# Reshaping a minibinder against a polymer-forming cytoskeletal protein

The target is a polymer-forming cytoskeletal family protein from Planctomycetia.

Target sequence: MNQILASSLIFFGMMAGGVSAAADITIRKSGALAWTVDEKGAIRERGKKVGSIDSNGKVRKNGALIGEIESGGTIRRSGSKIGSVESGGKVRKQGRLIGEVNSGGTIRQSGRSWGSSSNCCDDQGRRKVVAVIVFFGGFFN

Starting binder: SDEDRVEHMNPRLVAAFRRLRRAGASDEEILREMARVNREFLRENGIEISEANLRRYVADEFRVLDRLWPLIQ

Predicted structure:
Amino acid sequence: MNQILASSLIFFGMMAGGVSAAADITIRKSGALAWTVDEKGAIRERGKKVGSIDSNGKVRKNGALIGEIESGGTIRRSGSKIGSVESGGKVRKQGRLIGEVNSGGTIRQSGRSWGSSSNCCDDQGRRKVVAVIVFFGGFFN
Amino acid sequence: SDEDRVEHMNPRLVAAFRRLRRAGASDEEILREMARVNREFLRENGIEISEANLRRYVADEFRVLDRLWPLIQ
């Protein structure tokens, strides 16, 4: 696949291709790796699957559907709105701006550095980061 | 994918759906049992939910499982 999919010799420079797995979203809290989200939506904490976020924004903890991040940014816990993430990454709890995940992956809470994320940060990736930090990281506490 | 979504679901919920669907239970009977399983699991985990929101969540999960029935029988 990788040799013949580099089937155009003119294009092989862009196929610089070792073995590669799809890169996980990584989330660090205070400098320490805390969570990953893989391409299938599994959320791991220190390598242990603790939940998931699916392509429709449904958030599960240990298999139980506990909430969701809607495509418009609404954050719901047990079906009730608890906040939002805007396009551009601003995060609100009950309407109050409390944080941000920017396009570079920096995570701020109340104006202070809270953590960072990697391999994430178009709007969909930011929604996944926000789901993790809100539902598993205590970001709204 | 839909298959990934089922992989993430509570195994007790998926098992209840499969058992009742194989037995020829009605959609309503399946939804009722799925609601019971979900309510129990959420309670075990200290998670509050209204009955209306529980019904909405169960309906969403039912729809996914029903769509994938040919693959998960």

All the structures and binding effects described here are computed predictions, and none has been measured.

## Trial 1: I49L

The binder's Ile49 sits in a loop and rests against the target's Ser78. Replacing it with leucine is predicted to weaken binding sharply, leaving no reliable bound arrangement. The two side chains are isomers, so shape is the likely issue: isoleucine branches closer to the backbone and may brace this loop better.

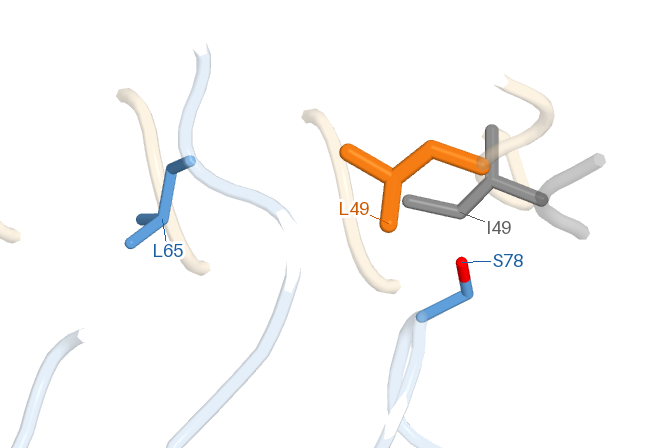
I49L beside target Leu65 and Ser78, with the old side chain in gray, the new one in orange and target residues in blue. In every panel, a dashed line is a polar contact in that particular model; some don't hold up in repeat predictions, and the text doesn't count them.

## Trial 2: F41E

Phe41, in the binder's third helix, lies against the target's Asn62 and Ala64. With glutamate here, the design comes out far behind in the prediction and cannot be placed with confidence. A charge is probably costly when tucked beside an alanine, which cannot compensate for the water it sheds.

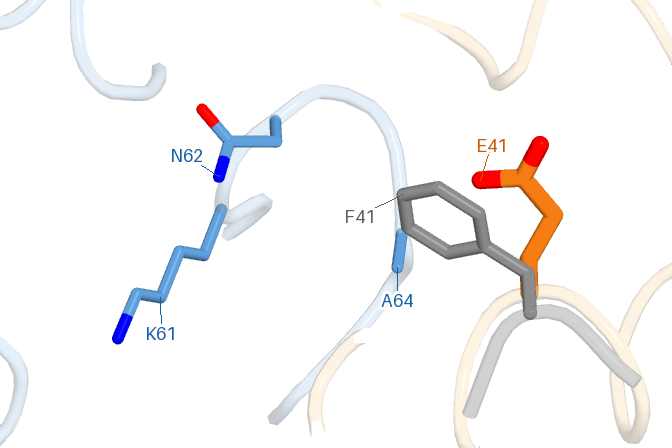
F41E with target Lys61, Asn62 and Ala64.

## Trial 3: D60H

Asp60, in the binder's fourth helix, only grazes the target's Lys58. Histidine leaves predicted binding about the same, and the substitution is not kept. The ring settles against Lys58, while binder Arg5 gains a hydrogen bond to target Ser55 and binder Tyr57 leans on target Glu68. More contacts need not mean a better design.

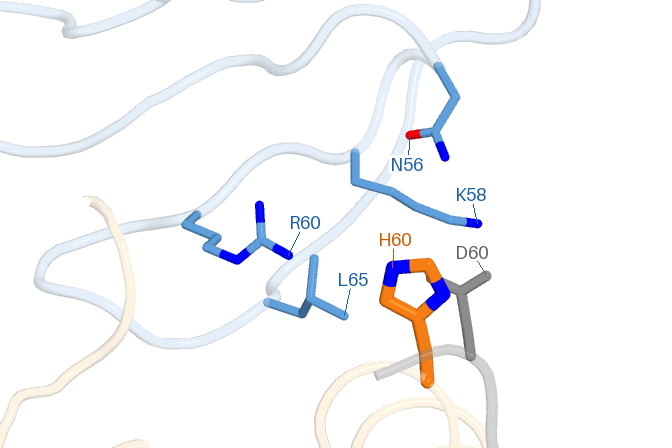
D60H near target Asn56, Lys58, Arg60 and Leu65.

## Trial 4: L68A

The binder's Leu68, farther along the fourth helix, has no lasting contact with the target. Trimming it to alanine is predicted to strengthen binding, and this becomes the parent sequence, the base for further substitutions.

Ala68 does not reach the target either. Binder Tyr57 gains contact with target Glu68, but that also happened in trial 3 without benefit, so the contacts do not explain the result. Alanine favors helices and may help the binder's own fold.

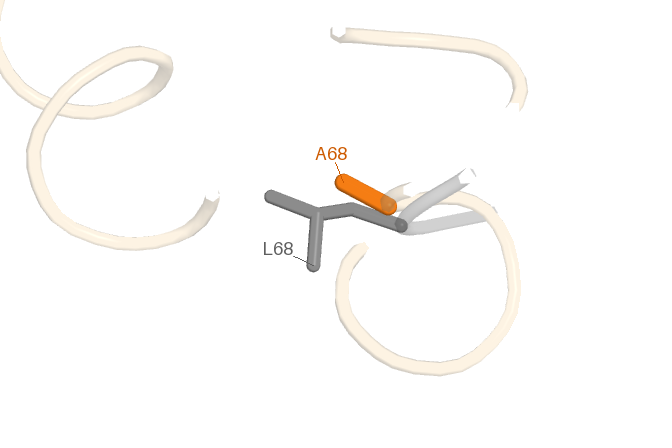
L68A, with no target residue close enough to draw.

## Trial 5: N38Y

Asn38, in the binder's third helix, makes no consistent target contact. Tyrosine comes out level in the prediction, so the parent sequence stands. The new side chain lies against the target's Leu65 and hydrogen-bonds to its backbone, and binder Asp60 no longer sits near the similarly charged target Glu68. These apparently favorable changes bring no clear gain here.

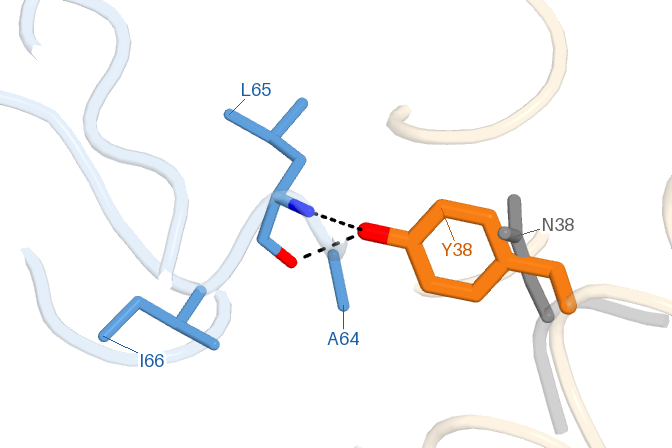
N38Y alongside target Ala64, Leu65 and Ile66.

## Trial 6: F41N and N45Q

Both substitutions fall in the binder's third helix, where Phe41 covers the target's Asn62 and Ala64, and Asn45 just brushes Asn62. The pair comes out ahead in the prediction and joins the parent sequence.

Asn41 hydrogen-bonds to the backbone of Asn62 and still touches Ala64. The longer Gln45 bonds to the backbone of target Lys61 and rests against Lys61 and Asn62, while binder Leu42 now meets Ala64. Neutral amides plausibly suit the exposed backbone of this turn, though neither substitution can be credited alone.

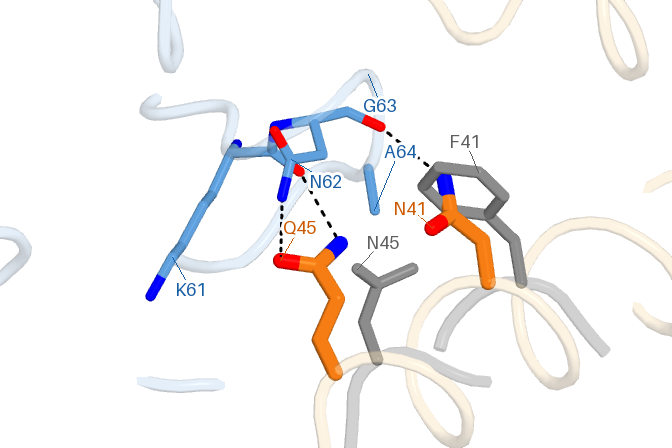
F41N and N45Q around target Lys61, Asn62, Gly63 and Ala64.

## Trial 7: E7L and L42F

Glu7, in the binder's first helix, hardly reaches the target's Lys49, while Leu42 contacts the target's Ala64. Together these substitutions are predicted to weaken binding greatly, and both are dropped.

Leu7 remains marginal, and Phe42 lies against target Leu65 instead. Binder Asp4 gains a salt bridge to target Lys40, but Asn41 loses its bond to target Asn62 and Gln45 slips off target Lys61. The larger ring may be displacing the third helix.

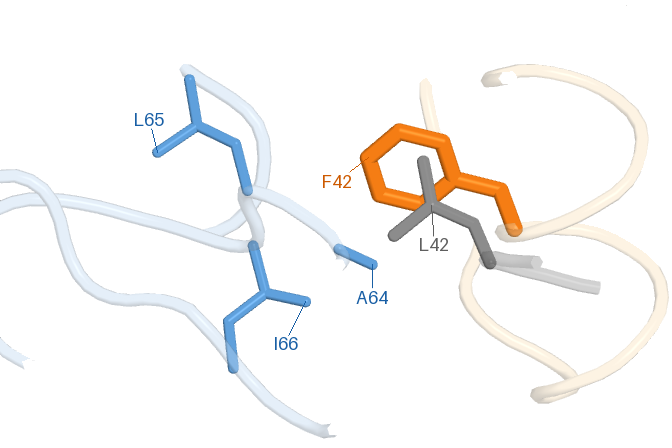
L42F beside target Ala64, Leu65 and Ile66.

## Trial 8: E7K and L42F

Here lysine replaces binder Glu7, at the fringe of target Lys49, and phenylalanine again replaces Leu42, next to target Ala64. The design falls far behind in the prediction, with no dependable docked structure. The shared Phe42 is a natural suspect, but both trials also remove Glu7, and a lysine there could repel Lys49.

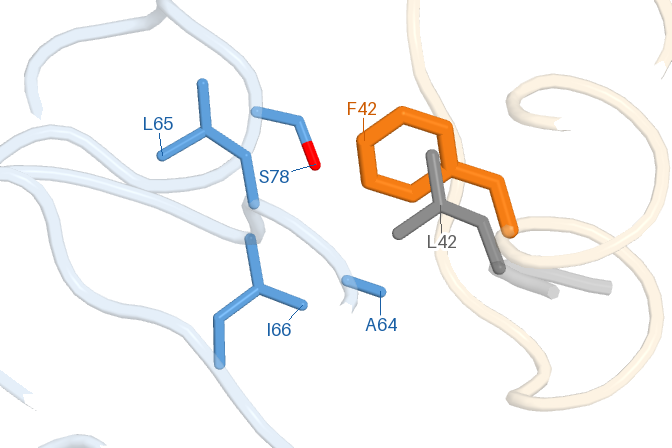
L42F with target Ala64, Leu65, Ile66 and Ser78.

## Trial 9: N38Y

Binder Asn38 still makes no regular target contact, and tyrosine is now tried with Asn41 and Gln45 in place. This time it is predicted to strengthen binding, and it enters the parent sequence.

Tyr38 again touches target Leu65 and bonds to its backbone, but it also covers Ala64, which binder Asn41 and Leu42 give up. Binder Tyr57 loses its packing against target Gly79. Removing the bulky Phe41, one helical turn away, may have made room for the tyrosine. A substitution's value can depend on its neighbors.

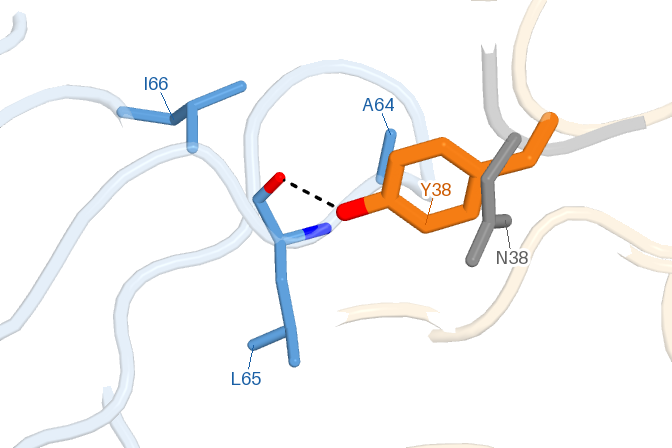
N38Y next to target Ala64, Leu65 and Ile66.

## Trial 10: E7P and Y57F

Binder Glu7 skims target Lys49. Tyr57, in the fourth helix, touches target Leu65, Ile66, Glu68 and Ser78, and hydrogen-bonds to Glu68 and the backbone of Gly79. The double substitution comes out far behind in the prediction and yields no trustworthy complex. Phenylalanine lacks the hydroxyl for those bonds, and proline can disrupt the first helix, so either could be responsible.

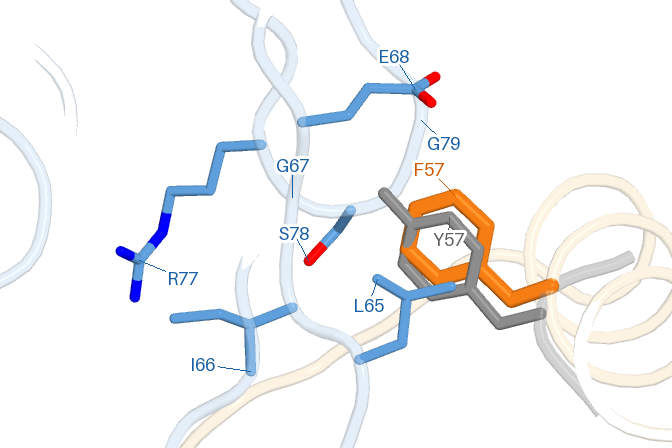
Y57F among target Leu65, Ile66, Gly67, Glu68, Arg77, Ser78 and Gly79.

## Trial 11: E61N

Glu61, in the binder's fourth helix, forms a salt bridge with the target's Arg60 and lies against Leu65. Asparagine is predicted to weaken binding severely, and the binder's placement becomes uncertain. Shorter and uncharged, it cannot make the salt bridge, which is probably an important anchor.

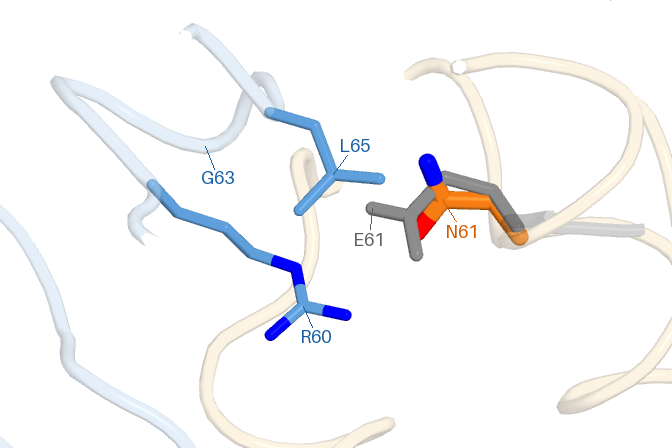
E61N laid onto the earlier design's pose, with target Arg60, Gly63 and Leu65.

## Trial 12: R5Y

Arg5, in the binder's first helix, rests against the target's Asp54, forms a salt bridge with it and hydrogen-bonds to Ser55. Tyrosine puts the design far behind in the prediction, without a convincing bound position. A stiff, uncharged ring may be a poor match for this polar patch, which carries both positive and negative charges.

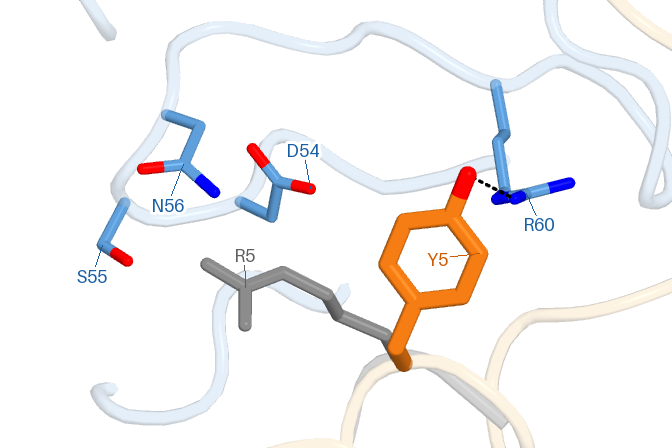
R5Y near target Asp54, Ser55, Asn56 and Arg60.

## Trial 13: D4E and N41L

The binder's Asp4 touches target Lys40, and Asn41 bonds to the backbone of target Asn62. Changing both makes no appreciable difference to predicted binding, and the parent sequence is retained.

Glu4 keeps the Lys40 contact, while Leu41 trades the hydrogen bond for contact with target Ala64. Binder Gln45 loses its bond to Asn62, and binder Asn10 gains one to that residue's backbone. The gains and losses may simply cancel.

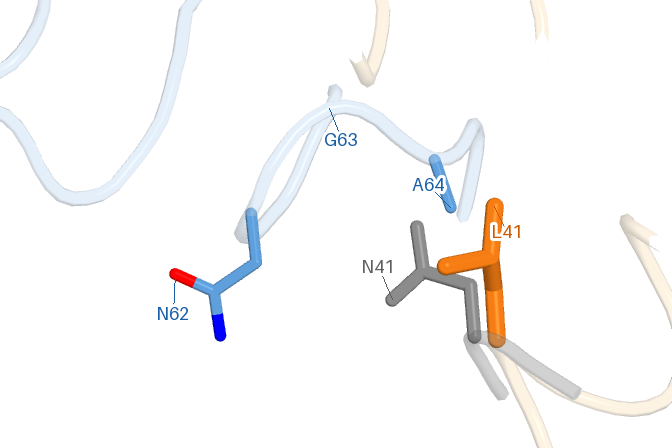
N41L by target Asn62, Gly63 and Ala64.

## Trial 14: R5E and E48P

Binder Arg5 pairs with target Asp54 and bonds to Ser55, while Glu48, in the loop before the fourth helix, bonds to target Ser78 through its own backbone. The combination is predicted to strengthen binding and becomes the parent sequence.

Glu5 stays against Asp54 despite their matching charges and forms a salt bridge with target Arg60. This patch seems able to offer either charge a partner, which tyrosine could not exploit. Pro48 preserves the backbone bond and may stiffen the loop. Binder Leu42 regains target Ala64, and Tyr57 leaves target Glu68 while bonding to the backbone of Gly67. How much each substitution contributes is unresolved.

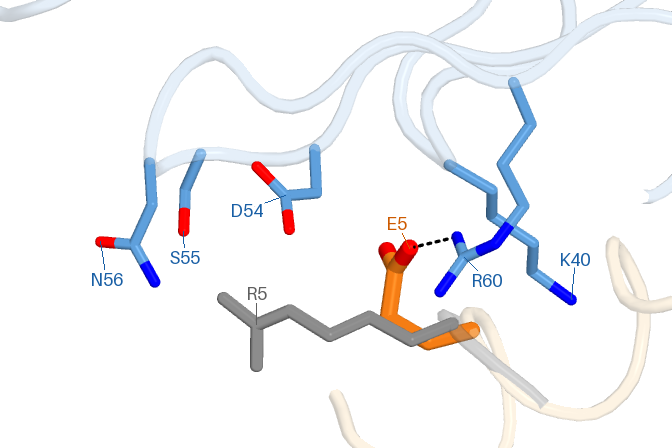
R5E with target Lys40, Asp54, Ser55, Asn56 and Arg60.

## Trial 15: N41Q and R56Q

Binder Asn41 bonds to the backbone of target Asn62, and Arg56, in the fourth helix, now only brushes target Gly79. With glutamine at both positions, the design comes out far behind in the prediction.

Gln41 touches target Ala64 but lacks the backbone bond, and Gln56 makes no lasting contact. Binder Leu42 loses Ala64, while Gln45 loses its packing against target Lys61 and its bond to Asn62. The third helix may be unseated, but Leu41 also gave up the backbone bond without a net penalty, so losing Arg56 could matter too.

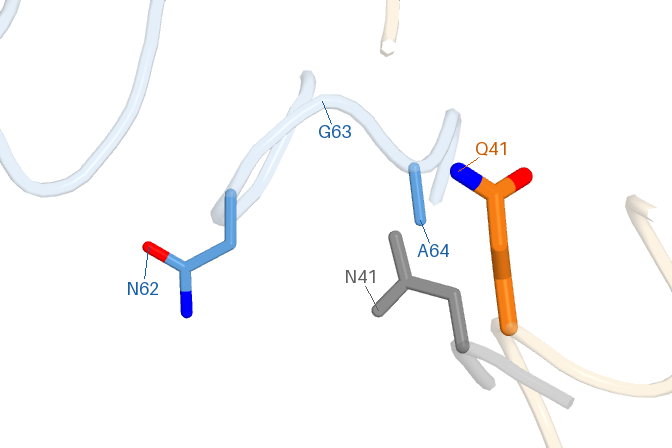
N41Q facing target Asn62, Gly63 and Ala64.

## Trial 16: Y57W and E61P

Binder Tyr57 contacts target Leu65, Ile66 and Ser78 and bonds to the backbones of Gly67 and Gly79. Glu61 bridges to target Arg60 and touches Leu65. Replacing both is predicted to weaken binding drastically, and no credible complex emerges. Tryptophan may be too large for the site, while proline removes the salt bridge and probably distorts the helix.

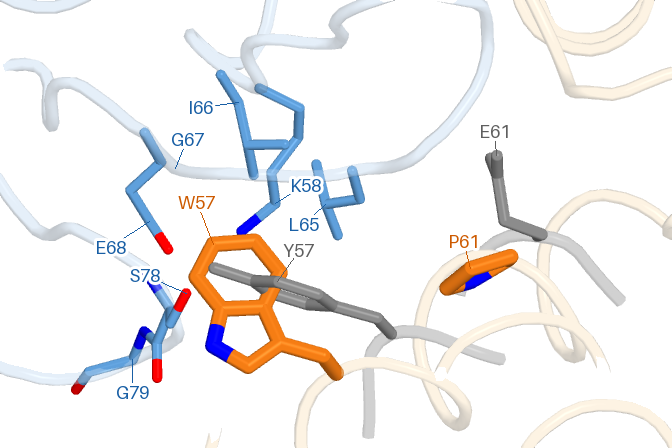
Y57W and E61P with target Lys58, Leu65, Ile66, Gly67, Glu68, Ser78 and Gly79.

## Trial 17: E61R

Arginine replaces binder Glu61, the partner of target Arg60 and neighbor of Leu65. The design lands far behind in the prediction, again without a reliable placement. Arginine is long enough to reach but would likely repel Arg60. Taken with the asparagine result, this points to a need for negative charge.

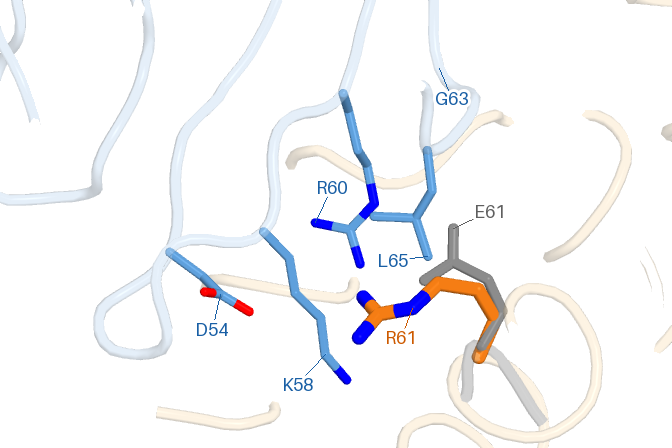
E61R laid onto the earlier design's pose, near target Asp54, Lys58, Arg60, Gly63 and Leu65.

## Trial 18: I49S and N53L

The binder's Ile49 and Asn53 both touch target Ser78, and Asn53 also bonds to its backbone. These substitutions are predicted to weaken binding heavily, so the parent sequence stays.

Ser49 loses contact, and Leu53 touches Ser78 but cannot supply the hydrogen bond. Binder Glu5 gains a salt bridge to target Lys58, yet His8, Leu42 and Gln45 lose their packing against target Lys49, Ala64 and Lys61, respectively. A looser hold on Ser78 may shift the whole binder.

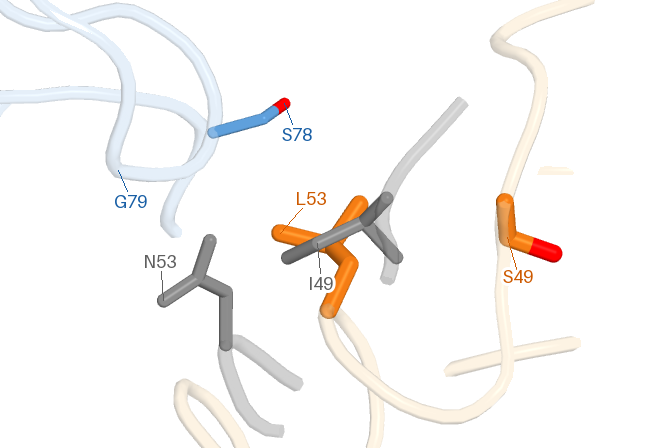
N53L and I49S beside target Ser78 and Gly79.

## What this target wants from a binder

The best design comes from trial 14. It carries R5E, N38Y, F41N, N45Q, E48P and L68A, and comes out far ahead of the starting binder in the prediction, with a confidently modelled interface.

Final binder: SDEDEVEHMNPRLVAAFRRLRRAGASDEEILREMARVYRENLREQGIPISEANLRRYVADEFRVLDRAWPLIQ

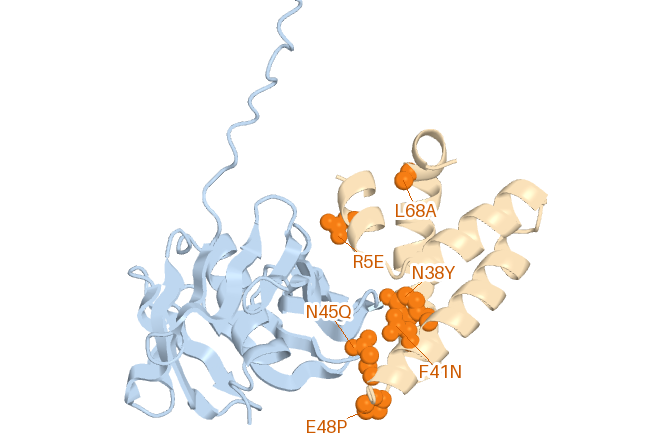
The final complex, with the target in pale blue, the binder in pale orange and side chains that differ from the start as orange spheres.

The predictions favor a binder that covers the target's Ala64, Leu65 and Ile66 while hydrogen-bonding to the exposed backbone nearby. Tyrosines at binder positions 38 and 57 do both jobs, supported by Leu42 and Ile47. Neutral amides at 41 and 45 suit the target's turn at Lys61 and Asn62, although 41 also appears to tolerate leucine. At target Ser78, the favored arrangement is Ile49, Asn53 and a backbone bond from position 48, which accepts proline.

Among the charges, the clearest preference is for glutamate at binder position 61, opposite target Arg60. Position 5 appears to suit either glutamate or arginine, and Asp60 pairs with target Lys58. The binder's His8 bonds to target Lys40 and Lys49, and its Asn10 pairs backbone to backbone with Gly63, though neither was varied. Away from the interface, alanine is favored over leucine at 68.

The predictions argue against leucine at binder position 49, glutamate at 41, tyrosine at 5, and asparagine or arginine at 61. Phenylalanine at 42, prolines within helices, and replacements for Glu7, Asn53, Arg56 or Tyr57 also deserve caution, although each was tried only alongside another substitution.